# Swapping residues in a nanobody against an AraC family regulator

The target is an AraC family transcriptional regulator from Glaesserella parasuis, possibly just one domain of it.

Target sequence: MHTLIQEMLGFLQKDEALELPEVGLTLYRCDTPIPQVSYLQEPAVCFILRGQKTVYWGENCLSYGDGQYMCYSVELPITSEVLGASENYPYVGIQMKLNAPPFYCN

Starting nanobody, numbered sequentially like the target: QVQLQESGGGLVQPGGSLRLSCAASGSTISNYPMGWYRQAPGKQREPVAISSVGGNTNYAEPVKGRFTISRDNAQNKVYLQMNSLKPEDTAVYYCWLWDSRKQAASWGQGTQVTVSS

Predicted starting complex, target first:
């Protein structure tokens, strides 16, 4: 975990994402806070290597981070926020697009 | 790739108003959260106002009641009306678009707003 985080921070610039569309992955870092934003989340696995994200859907709320993941097996309207991201402590993650379920929690 | 271009910045006295505009190209804006961030000298970039898909808006506390974000989907633009400007609002203002499929934002080049007597 720590070694992978350091490698990603070494080749991603501040607030940069690298798409690997051949394998359906996006590698990303956020150095700027993201307040609550609402959008339609497509099926994907969102893996957080470092930091924390809060997700709201309907009346539900879940925070996850630091080596955890969220699996979206269907298209879902959500609100998300990443409030702790900063230059001193970047939020680092990997998103994998899904063409079909499975759906799992960590 | 969405490209964003800001305009409307300038020098204004305290208490004045400015309207920032952000023109988007490369995609329609109706399906993306959009908004404005700002960066004052020596500070980190911070959110100012966000217009989410579905019409919800979010404002940073220092600007609530003074700033208003709006969209014009037909012209593919987002605006920030800034009223009752204060010296603390002096910053470069960046248009911002969130693409959750990429976990990435698109950023404009920024427009300078200076509030000084």
């Amino acid at each position: 975990m720590h070694t992978l985080i350091q490698e990603m921070l070494g080749f991603l610039q501040k607030d940069e994402a690298l798409e690997l569309p051949e394998v359906g992955l996006t590698l990303y870092r956020c150095d700027t806070p993201i307040p609550q934003v609402s959008y339609l989340q497509e099926p994907a696995v969102c893996f957080i290597l470092r930091g924390q994200k809060t997700v709201y859907w309907g009346e539900n709320c879940l925070s996850y981070g630091d080596g955890q993941y969220m699996c979206y097996s269907v298209e879902l309207p959500i609100t998300s926020e990443v409030l702790g991201a900063s230059e001193n402590y970047p939020y680092v993650g990997i998103q994998m697009k899904l063409n079909a379920p499975p759906f799992y929690c960590n | 790739q969405v490209q964003l271009q800001e305009s409307g910045g300038g020098l204004v006295q305290p208490g004045g108003s400015l309207r920032l505009s952000c023109a988007a190209s490369g995609s329609t804006i109706s399906n993306y959260p959009m908004g404005w961030y700002r960066q004052a000298p020596g500070k980190q970039r911070e959110p100012v106002a966000i217009s989410s898909v579905g019409g919800n808006t979010n404002y940073a506390e220092p600007v609530k009641g003074r700033f208003t974000i709006s969209r014009d989907n037909a012209q593919n633009k987002v605006y920030l009306q800034m009223n009752s400007l204060k010296p603390e609002d002096t910053a470069v203002y960046y248009c911002w678009l969130w693409d959750s499929r990429k976990q990435a934002a698109s950023w404009g080049q920024g427009t300078q707003v200076t509030v000084s007597s």

All structures and binding outcomes here are computed rather than measured.

## Candidate 1: p.Ile50Leu, p.Ser52Glu and p.Arg101Asp

In the binder's CDR2, Ile50 rests against target Pro35 and Val37, and Ser52 hydrogen-bonds to the backbone of target Ser38. In CDR3, Arg101 forms a salt bridge with target Glu42. Together, these swaps in the binding region are predicted to strongly disfavor binding.

Leu50 keeps only Val37, and Glu52 still bonds to Ser38, but binder Val53 loses its backbone hydrogen bond to that residue. Asp101 pairs with target Lys97 while sitting close to the negative Glu42. Repulsion is a plausible cost, though no swap is isolated.

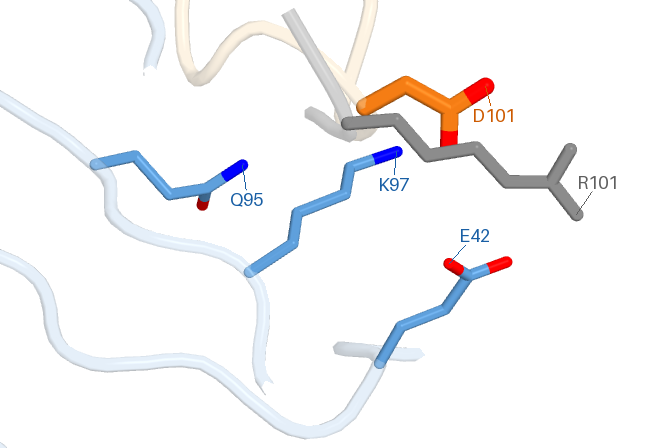
The p.Arg101Asp swap near target Glu42, Gln95 and Lys97, with the old side chain in gray, the new one in orange and target residues in blue. In every panel, a dashed line is a polar contact in that particular model; only those that persist from model to model count as bonds in the text.

## Candidate 2: p.Ser52Asn

Binder Ser52 lies against target Ser38 and bonds to its backbone. What this swap does to predicted binding is leave it about as is, so the starting design stays.

Asn52 bonds to the backbones of target Gln36 and Ser38 and touches Val37, while the binder's Val53 backbone bond disappears. The amide's extra reach probably offsets that loss.

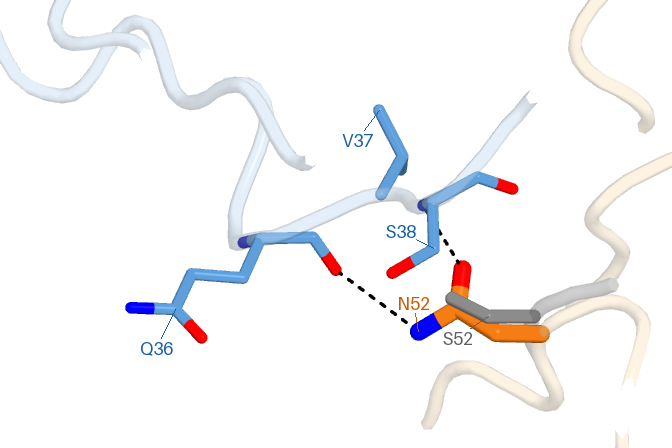
The p.Ser52Asn swap beside target Gln36, Val37 and Ser38.

## Candidate 3: p.Ser52Thr, p.Ser100Gly and p.Lys102Tyr

Binder Ser52 holds target Ser38. In CDR3, Ser100 touches target Tyr39 and bonds through its backbone to Gln95, while Lys102 lies against target Glu19. With the best design so far as the baseline, this combination lowers predicted affinity.

Thr52 lacks the serine's hydrogen bond, and Gly100 only grazes its partners. Tyr102 does bond to Glu19, but the binder's Val53 backbone bond and Arg101 salt bridge both go. The losses likely outweigh the gains.

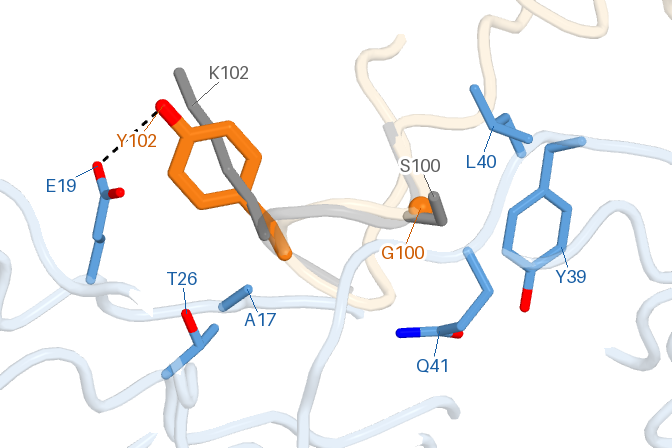
The p.Lys102Tyr and p.Ser100Gly swaps with target Glu19, Thr26 and Tyr39.

## Candidate 4: p.Ser52Ala and p.Asn56His

Both CDR2 positions face target Ser38, which Ser52 bonds to and Asn56 merely brushes. Predicted affinity for this variant goes down sharply.

Ala52 has no hydroxyl to offer and hardly reaches Ser38, His56 finds no consistent partner, and the binder's Val53 backbone bond is lost. I suspect the missing polar anchor at 52, though the histidine may contribute.

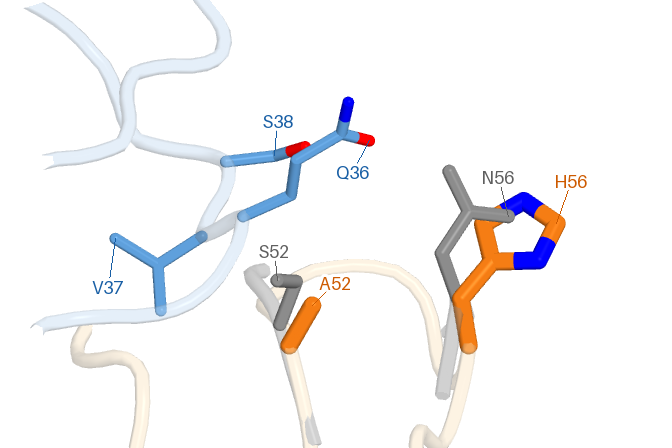
The p.Ser52Ala and p.Asn56His swaps near target Gln36, Val37 and Ser38.

## Candidate 5: p.Pro33Leu and p.Gln103Tyr

The binder's Pro33, in CDR1, nestles against target Val37 and Tyr39. Its Gln103, in CDR3, contacts target Tyr28 and hydrogen-bonds to Gln95. According to the structural model, the pair greatly decreases binding.

The binder can no longer be placed reliably, so there are no new contacts to interpret. Both replacements are bulkier and could crowd the interface, but that is a guess.

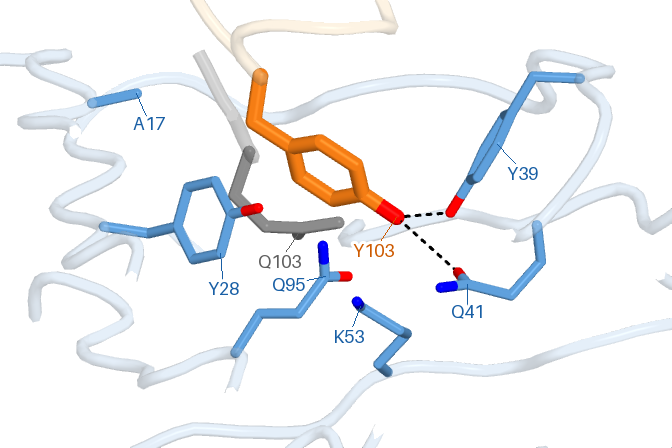
The p.Gln103Tyr swap among target Tyr28, Tyr39, Lys53 and Gln95.

## Candidate 6: p.Asn56Ser and p.Trp96Met

Binder Asn56 skims target Ser38, while Trp96 in CDR3 covers target Ile34 and Val37. These swaps have a roughly neutral influence on predicted binding and are not kept.

Ser56 remains peripheral, and Met96 makes no lasting contact. Binder Trp98 now reaches Val37, which may compensate by keeping that hydrophobic patch covered.

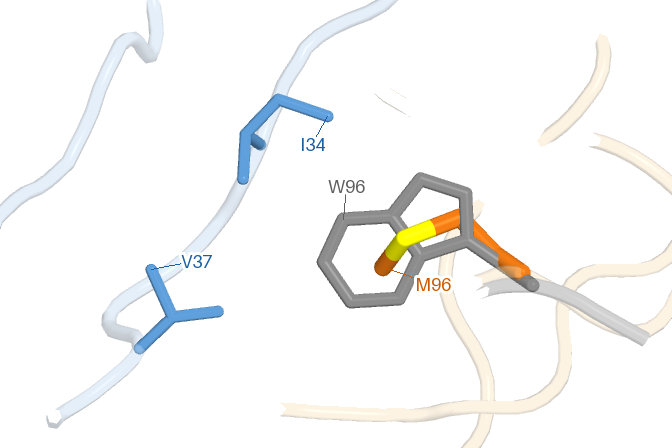
The p.Trp96Met swap next to target Ile34 and Val37.

## Candidate 7: p.Ser100Arg and p.Arg101Phe

Binder Ser100 sits against target Tyr39, and Arg101 pairs with target Glu42. What the two swaps do to modelled binding is weaken it.

Arg100 takes over the salt bridge and bonds to the backbone of target Leu40, but lacks the serine's link to Gln95. Phe101 lies against Glu42. An aromatic ring is a poor partner for a carboxylate, so moving the charge one position over may not be an even trade.

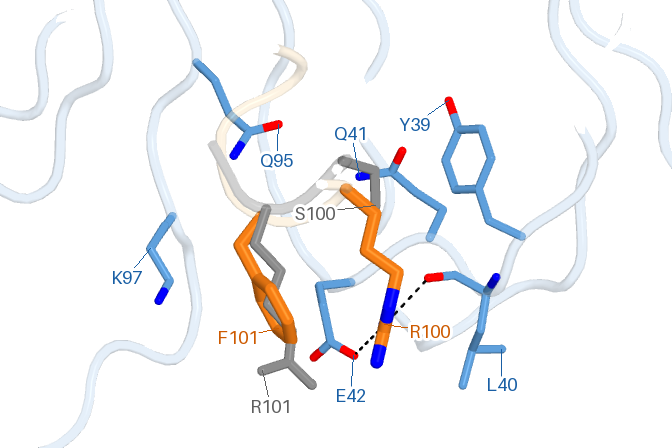
The p.Ser100Arg and p.Arg101Phe swaps around target Tyr39, Leu40, Glu42 and Gln95.

## Candidate 8: p.Ser52Thr and p.Lys102Tyr

Binder Ser52 bonds to target Ser38, and Lys102 touches target Glu19. Against the best design so far, this pair lowers predicted affinity by a wide margin.

Thr52 makes only glancing contacts, and Tyr102 moves over to target Thr26. The binder's Val53 backbone bond and Arg101 salt bridge vanish, suggesting that both loops are disturbed. The contacts don't clearly explain why candidate 3, which also carries Gly100, suffers less.

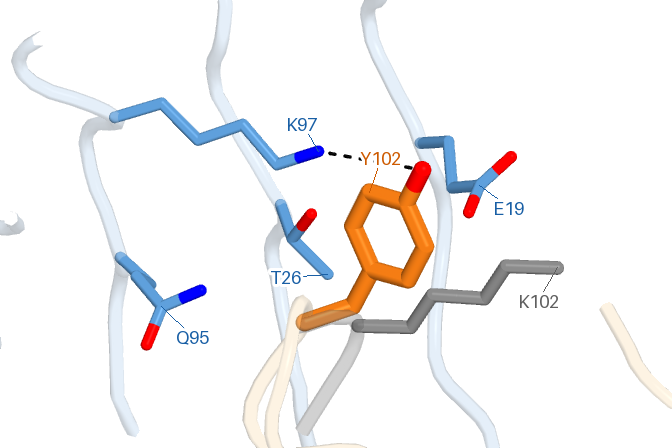
The p.Lys102Tyr swap near target Glu19, Thr26, Gln95 and Lys97.

## Candidate 9: p.Val53Ile and p.Trp98Glu

Binder Val53 in CDR2 pairs backbone to backbone with target Ser38 and touches Tyr39. Trp98 in CDR3 spans target Ile34 and Tyr39. Predicted affinity for this variant drops steeply.

The model finds no trustworthy arrangement of the complex. Putting a carboxylate against a hydrophobic patch is the likelier problem, although the larger Ile53 cannot be cleared.

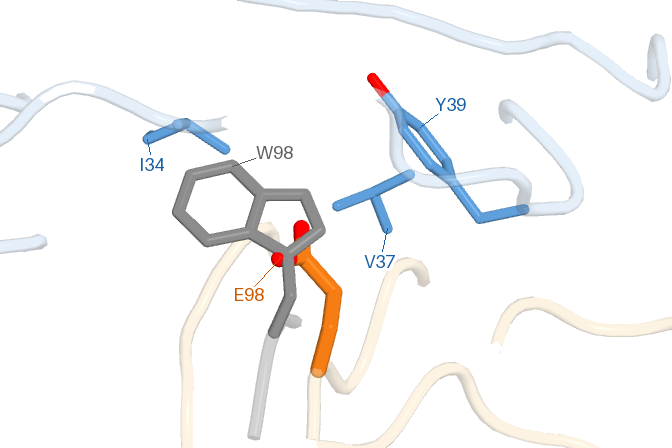
The p.Trp98Glu swap facing target Ile34, Val37 and Tyr39.

## Candidate 10: p.Ser52Thr

Here the only change is at binder Ser52, which bonds to the backbone of target Ser38. According to the structural model, the swap decreases binding.

Thr52 touches target Val37 and Ser38 without forming that bond, and the binder's Val53 backbone bond goes too. The added methyl probably keeps the hydroxyl from lining up. Candidate 8 falls further, suggesting that Tyr102 adds its own cost there.

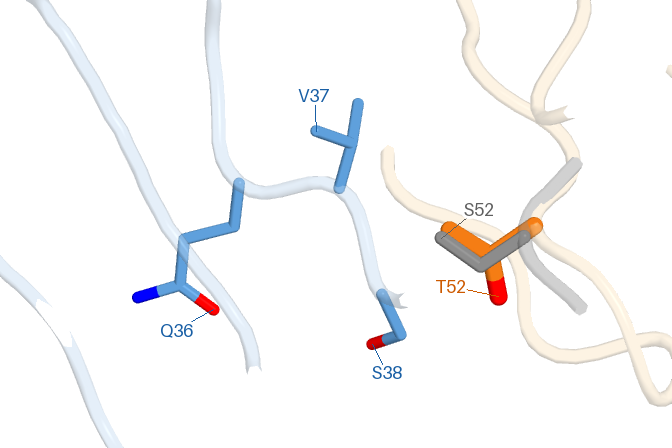
The p.Ser52Thr swap against target Gln36, Val37 and Ser38.

## Candidate 11: p.Lys102Arg

Binder Lys102 lies against target Glu19 without forming a salt bridge. This CDR3 swap is predicted to favor binding, and it becomes the best design so far.

Arg102 keeps the contact and adds the salt bridge. Since both residues are positive, the gain likely comes from geometry: arginine's longer reach and flat guanidinium group suit a carboxylate well.

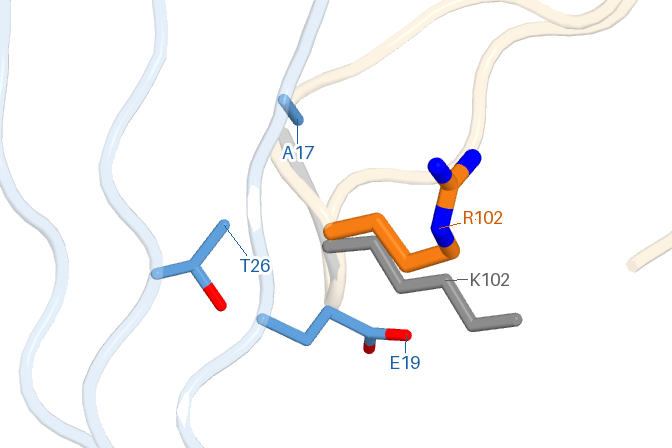
The p.Lys102Arg swap with target Ala17, Glu19 and Thr26.

## Candidate 12: p.Pro33Ala and p.Asn58Arg

Binder Pro33 fits against target Val37 and Tyr39, while Asn58 in CDR2 lightly touches target Pro35 and Gln36. What this pair does to predicted binding is weaken it.

Arg58 gains a hydrogen bond to Gln36, but Ala33 loses Tyr39 and scarcely reaches Val37. A polar bond at the edge probably cannot repay the lost packing of the proline ring.

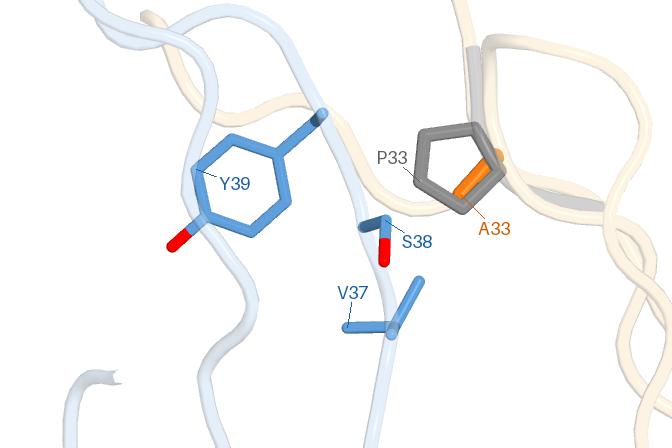
The p.Pro33Ala swap beside target Val37, Ser38 and Tyr39.

## Candidate 13: p.Trp98Phe and p.Ser100Pro

Binder Trp98 currently contacts target Cys30, Ile34 and Tyr39. Ser100 touches Tyr39 and bonds through its backbone to target Gln95. Relative to the best design so far, these swaps raise predicted affinity, and both are carried forward.

Phe98 keeps Ile34 and Tyr39, Pro100 preserves the serine's contacts, and binder Arg102 now also touches target Ala17. Such small changes don't explain the gain well. Proline may stiffen CDR3 in a useful shape, or the smaller aromatic ring may fit more comfortably.

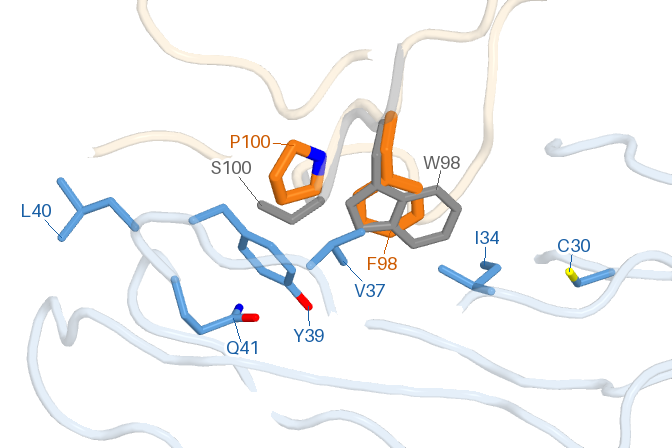
The p.Trp98Phe and p.Ser100Pro swaps around target Cys30, Ile34, Val37 and Tyr39.

## Candidate 14: p.Asn56Ser, p.Ala104Val and p.Ala105Gly

Binder Asn56 brushes target Ser38. In CDR3, Ala104 just reaches target Ala17, and Ala105 has no regular partner. Predicted affinity for this variant goes up, and all three swaps join the best design so far.

Val104 rests against target Asp15 and Glu16, while Ser56 and Gly105 make only faint contact. Binder Asn58 gains a bond to the backbone of target Gln36, and Phe98 reaches Val37, although Arg101 and Gln103 lose their bonds to target Gln95. Valine may fill spare room while glycine lets the loop adjust, but the credit can't be divided.

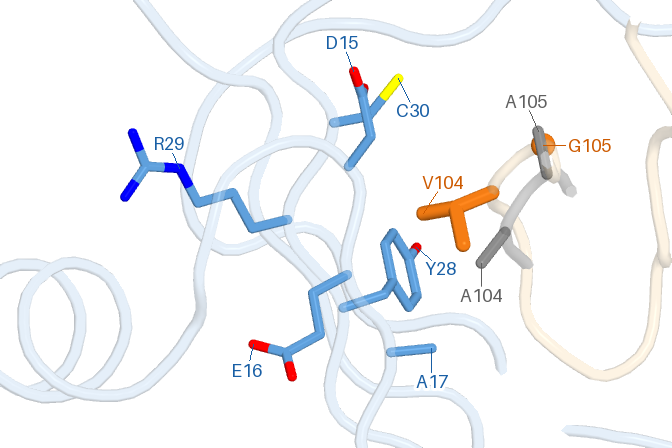
The p.Ala104Val and p.Ala105Gly swaps near target Asp15, Glu16 and Ala17.

## Candidate 15: p.Phe98Leu and p.Arg101Lys

Binder Phe98 covers target Ile34, Val37 and Tyr39. Arg101 pairs with target Glu42 and bonds through its backbone to Thr26. According to the structural model, these swaps decrease binding.

Leu98 loses Ile34. Lys101 makes backbone bonds to Thr26 and Gln95 but no salt bridge. Both swaps are conservative, yet each seems to fall short of a partner that the larger residue reaches.

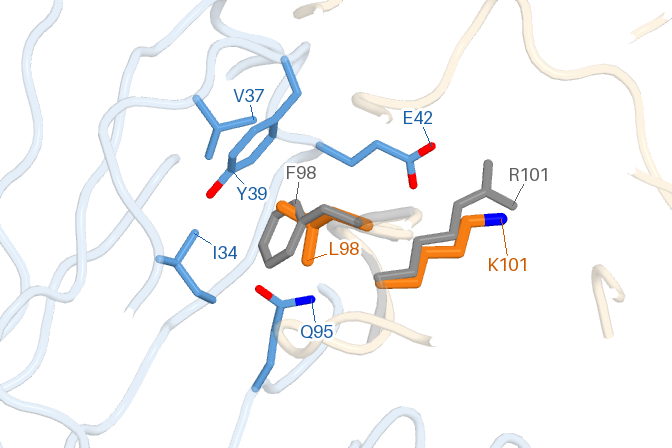
The p.Arg101Lys and p.Phe98Leu swaps with target Ile34, Val37, Tyr39 and Glu42.

## Candidate 16: p.Ser52Thr

In the updated binder, Ser52 still bonds to the backbone of target Ser38. This CDR2 swap is predicted to disfavor binding.

Thr52 again trades that bond for simple contact with target Val37 and Ser38. This time the binder's Val53 backbone bond survives, which points to the hydrogen bond from position 52 itself as the important one.

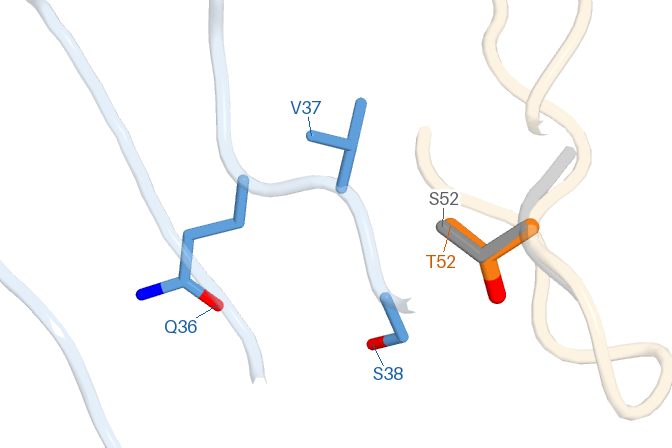
The p.Ser52Thr swap alongside target Gln36, Val37 and Ser38.

## Candidate 17: p.Pro33Thr and p.Arg102Asp

Binder Pro33 contacts target Val37 and Tyr39, and Arg102 touches target Ala17 and pairs with Glu19. What these swaps do to computed binding is weaken it severely.

Thr33 bonds to the backbone of target Ser38 but gives up Tyr39, and binder Val53 loses its hold on both. Asp102 retains only Ala17. Reversing the charge beside Glu19 and loosening the Tyr39 packing probably both hurt, and a new salt bridge from binder Arg45 to target Asp15 doesn't make up for them.

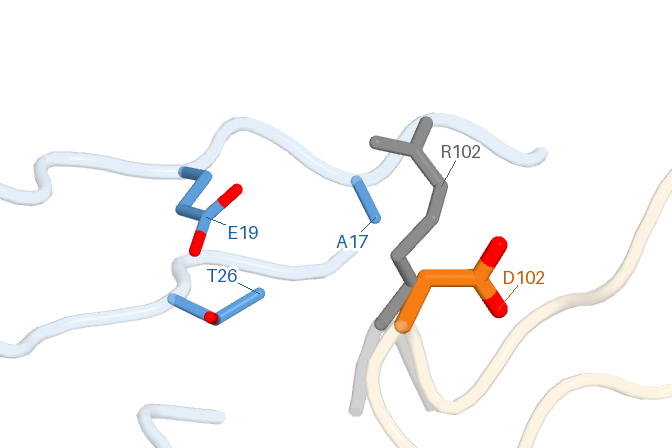
The p.Arg102Asp swap by target Ala17, Glu19 and Thr26.

## Candidate 18: p.Trp96Tyr, p.Pro100Ser and p.Arg101Gly

Binder Trp96 covers target Ile34 and Val37, Pro100 sits against target Tyr39, and Arg101 pairs with target Glu42. Compared with the best design so far, this set lowers predicted affinity.

Tyr96 only skims Ile34, Ser100 keeps the proline's contacts, and Gly101 is left with a backbone bond to target Gln95. The lost salt bridge, thinner packing and a floppier loop could all contribute.

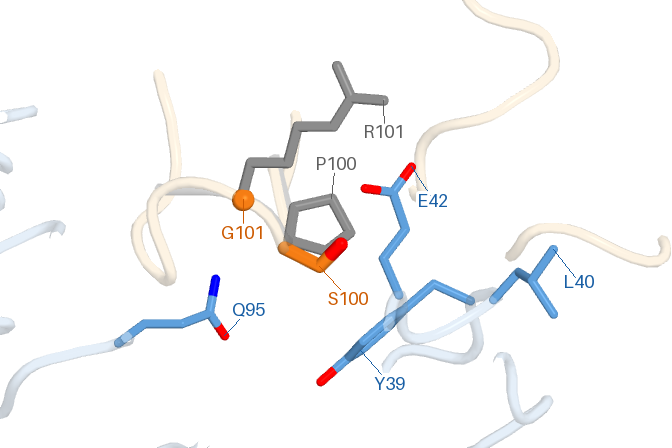
The p.Pro100Ser and p.Arg101Gly swaps near target Tyr39, Glu42 and Gln95.

## What this target wants from a binder

The overall best is candidate 14, which carries p.Asn56Ser, p.Trp98Phe, p.Ser100Pro, p.Lys102Arg, p.Ala104Val and p.Ala105Gly. It is predicted to bind far better than the starting design, with a confidently modelled interface.

Final sequence: QVQLQESGGGLVQPGGSLRLSCAASGSTISNYPMGWYRQAPGKQREPVAISSVGGSTNYAEPVKGRFTISRDNAQNKVYLQMNSLKPEDTAVYYCWLFDPRRQVGSWGQGTQVTVSS

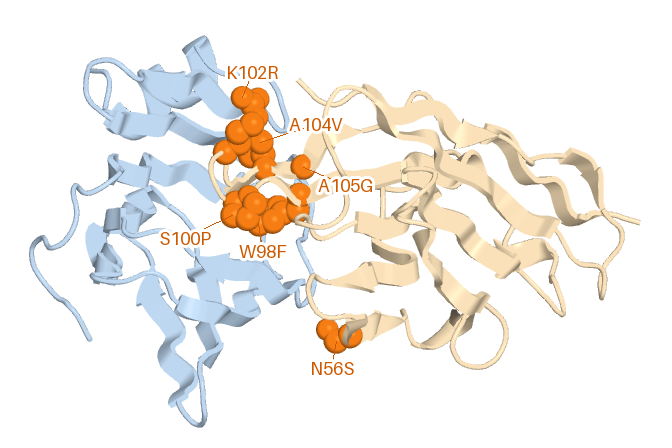
The final complex, with the target in pale blue, the binder in pale orange and side chains that differ from the start as orange spheres.

The predictions favor hydrophobic cover over target Ile34, Val37 and Tyr39, supplied by binder Pro33, Val53, Trp96, Phe98 and Pro100. An aromatic ring looks best at 98, while 96 tolerates methionine in the one combination tried. At binder position 52, they favor a small side chain that bonds to the backbone of target Ser38: serine, with asparagine about equal.

They also favor arginines at binder positions 101 and 102, facing target Glu42 and Glu19. Further along, binder Gln103 contacts target Tyr28, Lys53 and Gln95, and Val104 meets Asp15 and Glu16. Of the retained swaps, only Arg102 shows its predicted benefit in isolation.

The clearest thing to avoid is threonine at binder position 52. On the weaker evidence of combined swaps, the predictions also argue against alanine or glutamate there, acidic residues at 98, 101 or 102, tyrosine at 102, and giving up the binder's Pro33 or Arg101.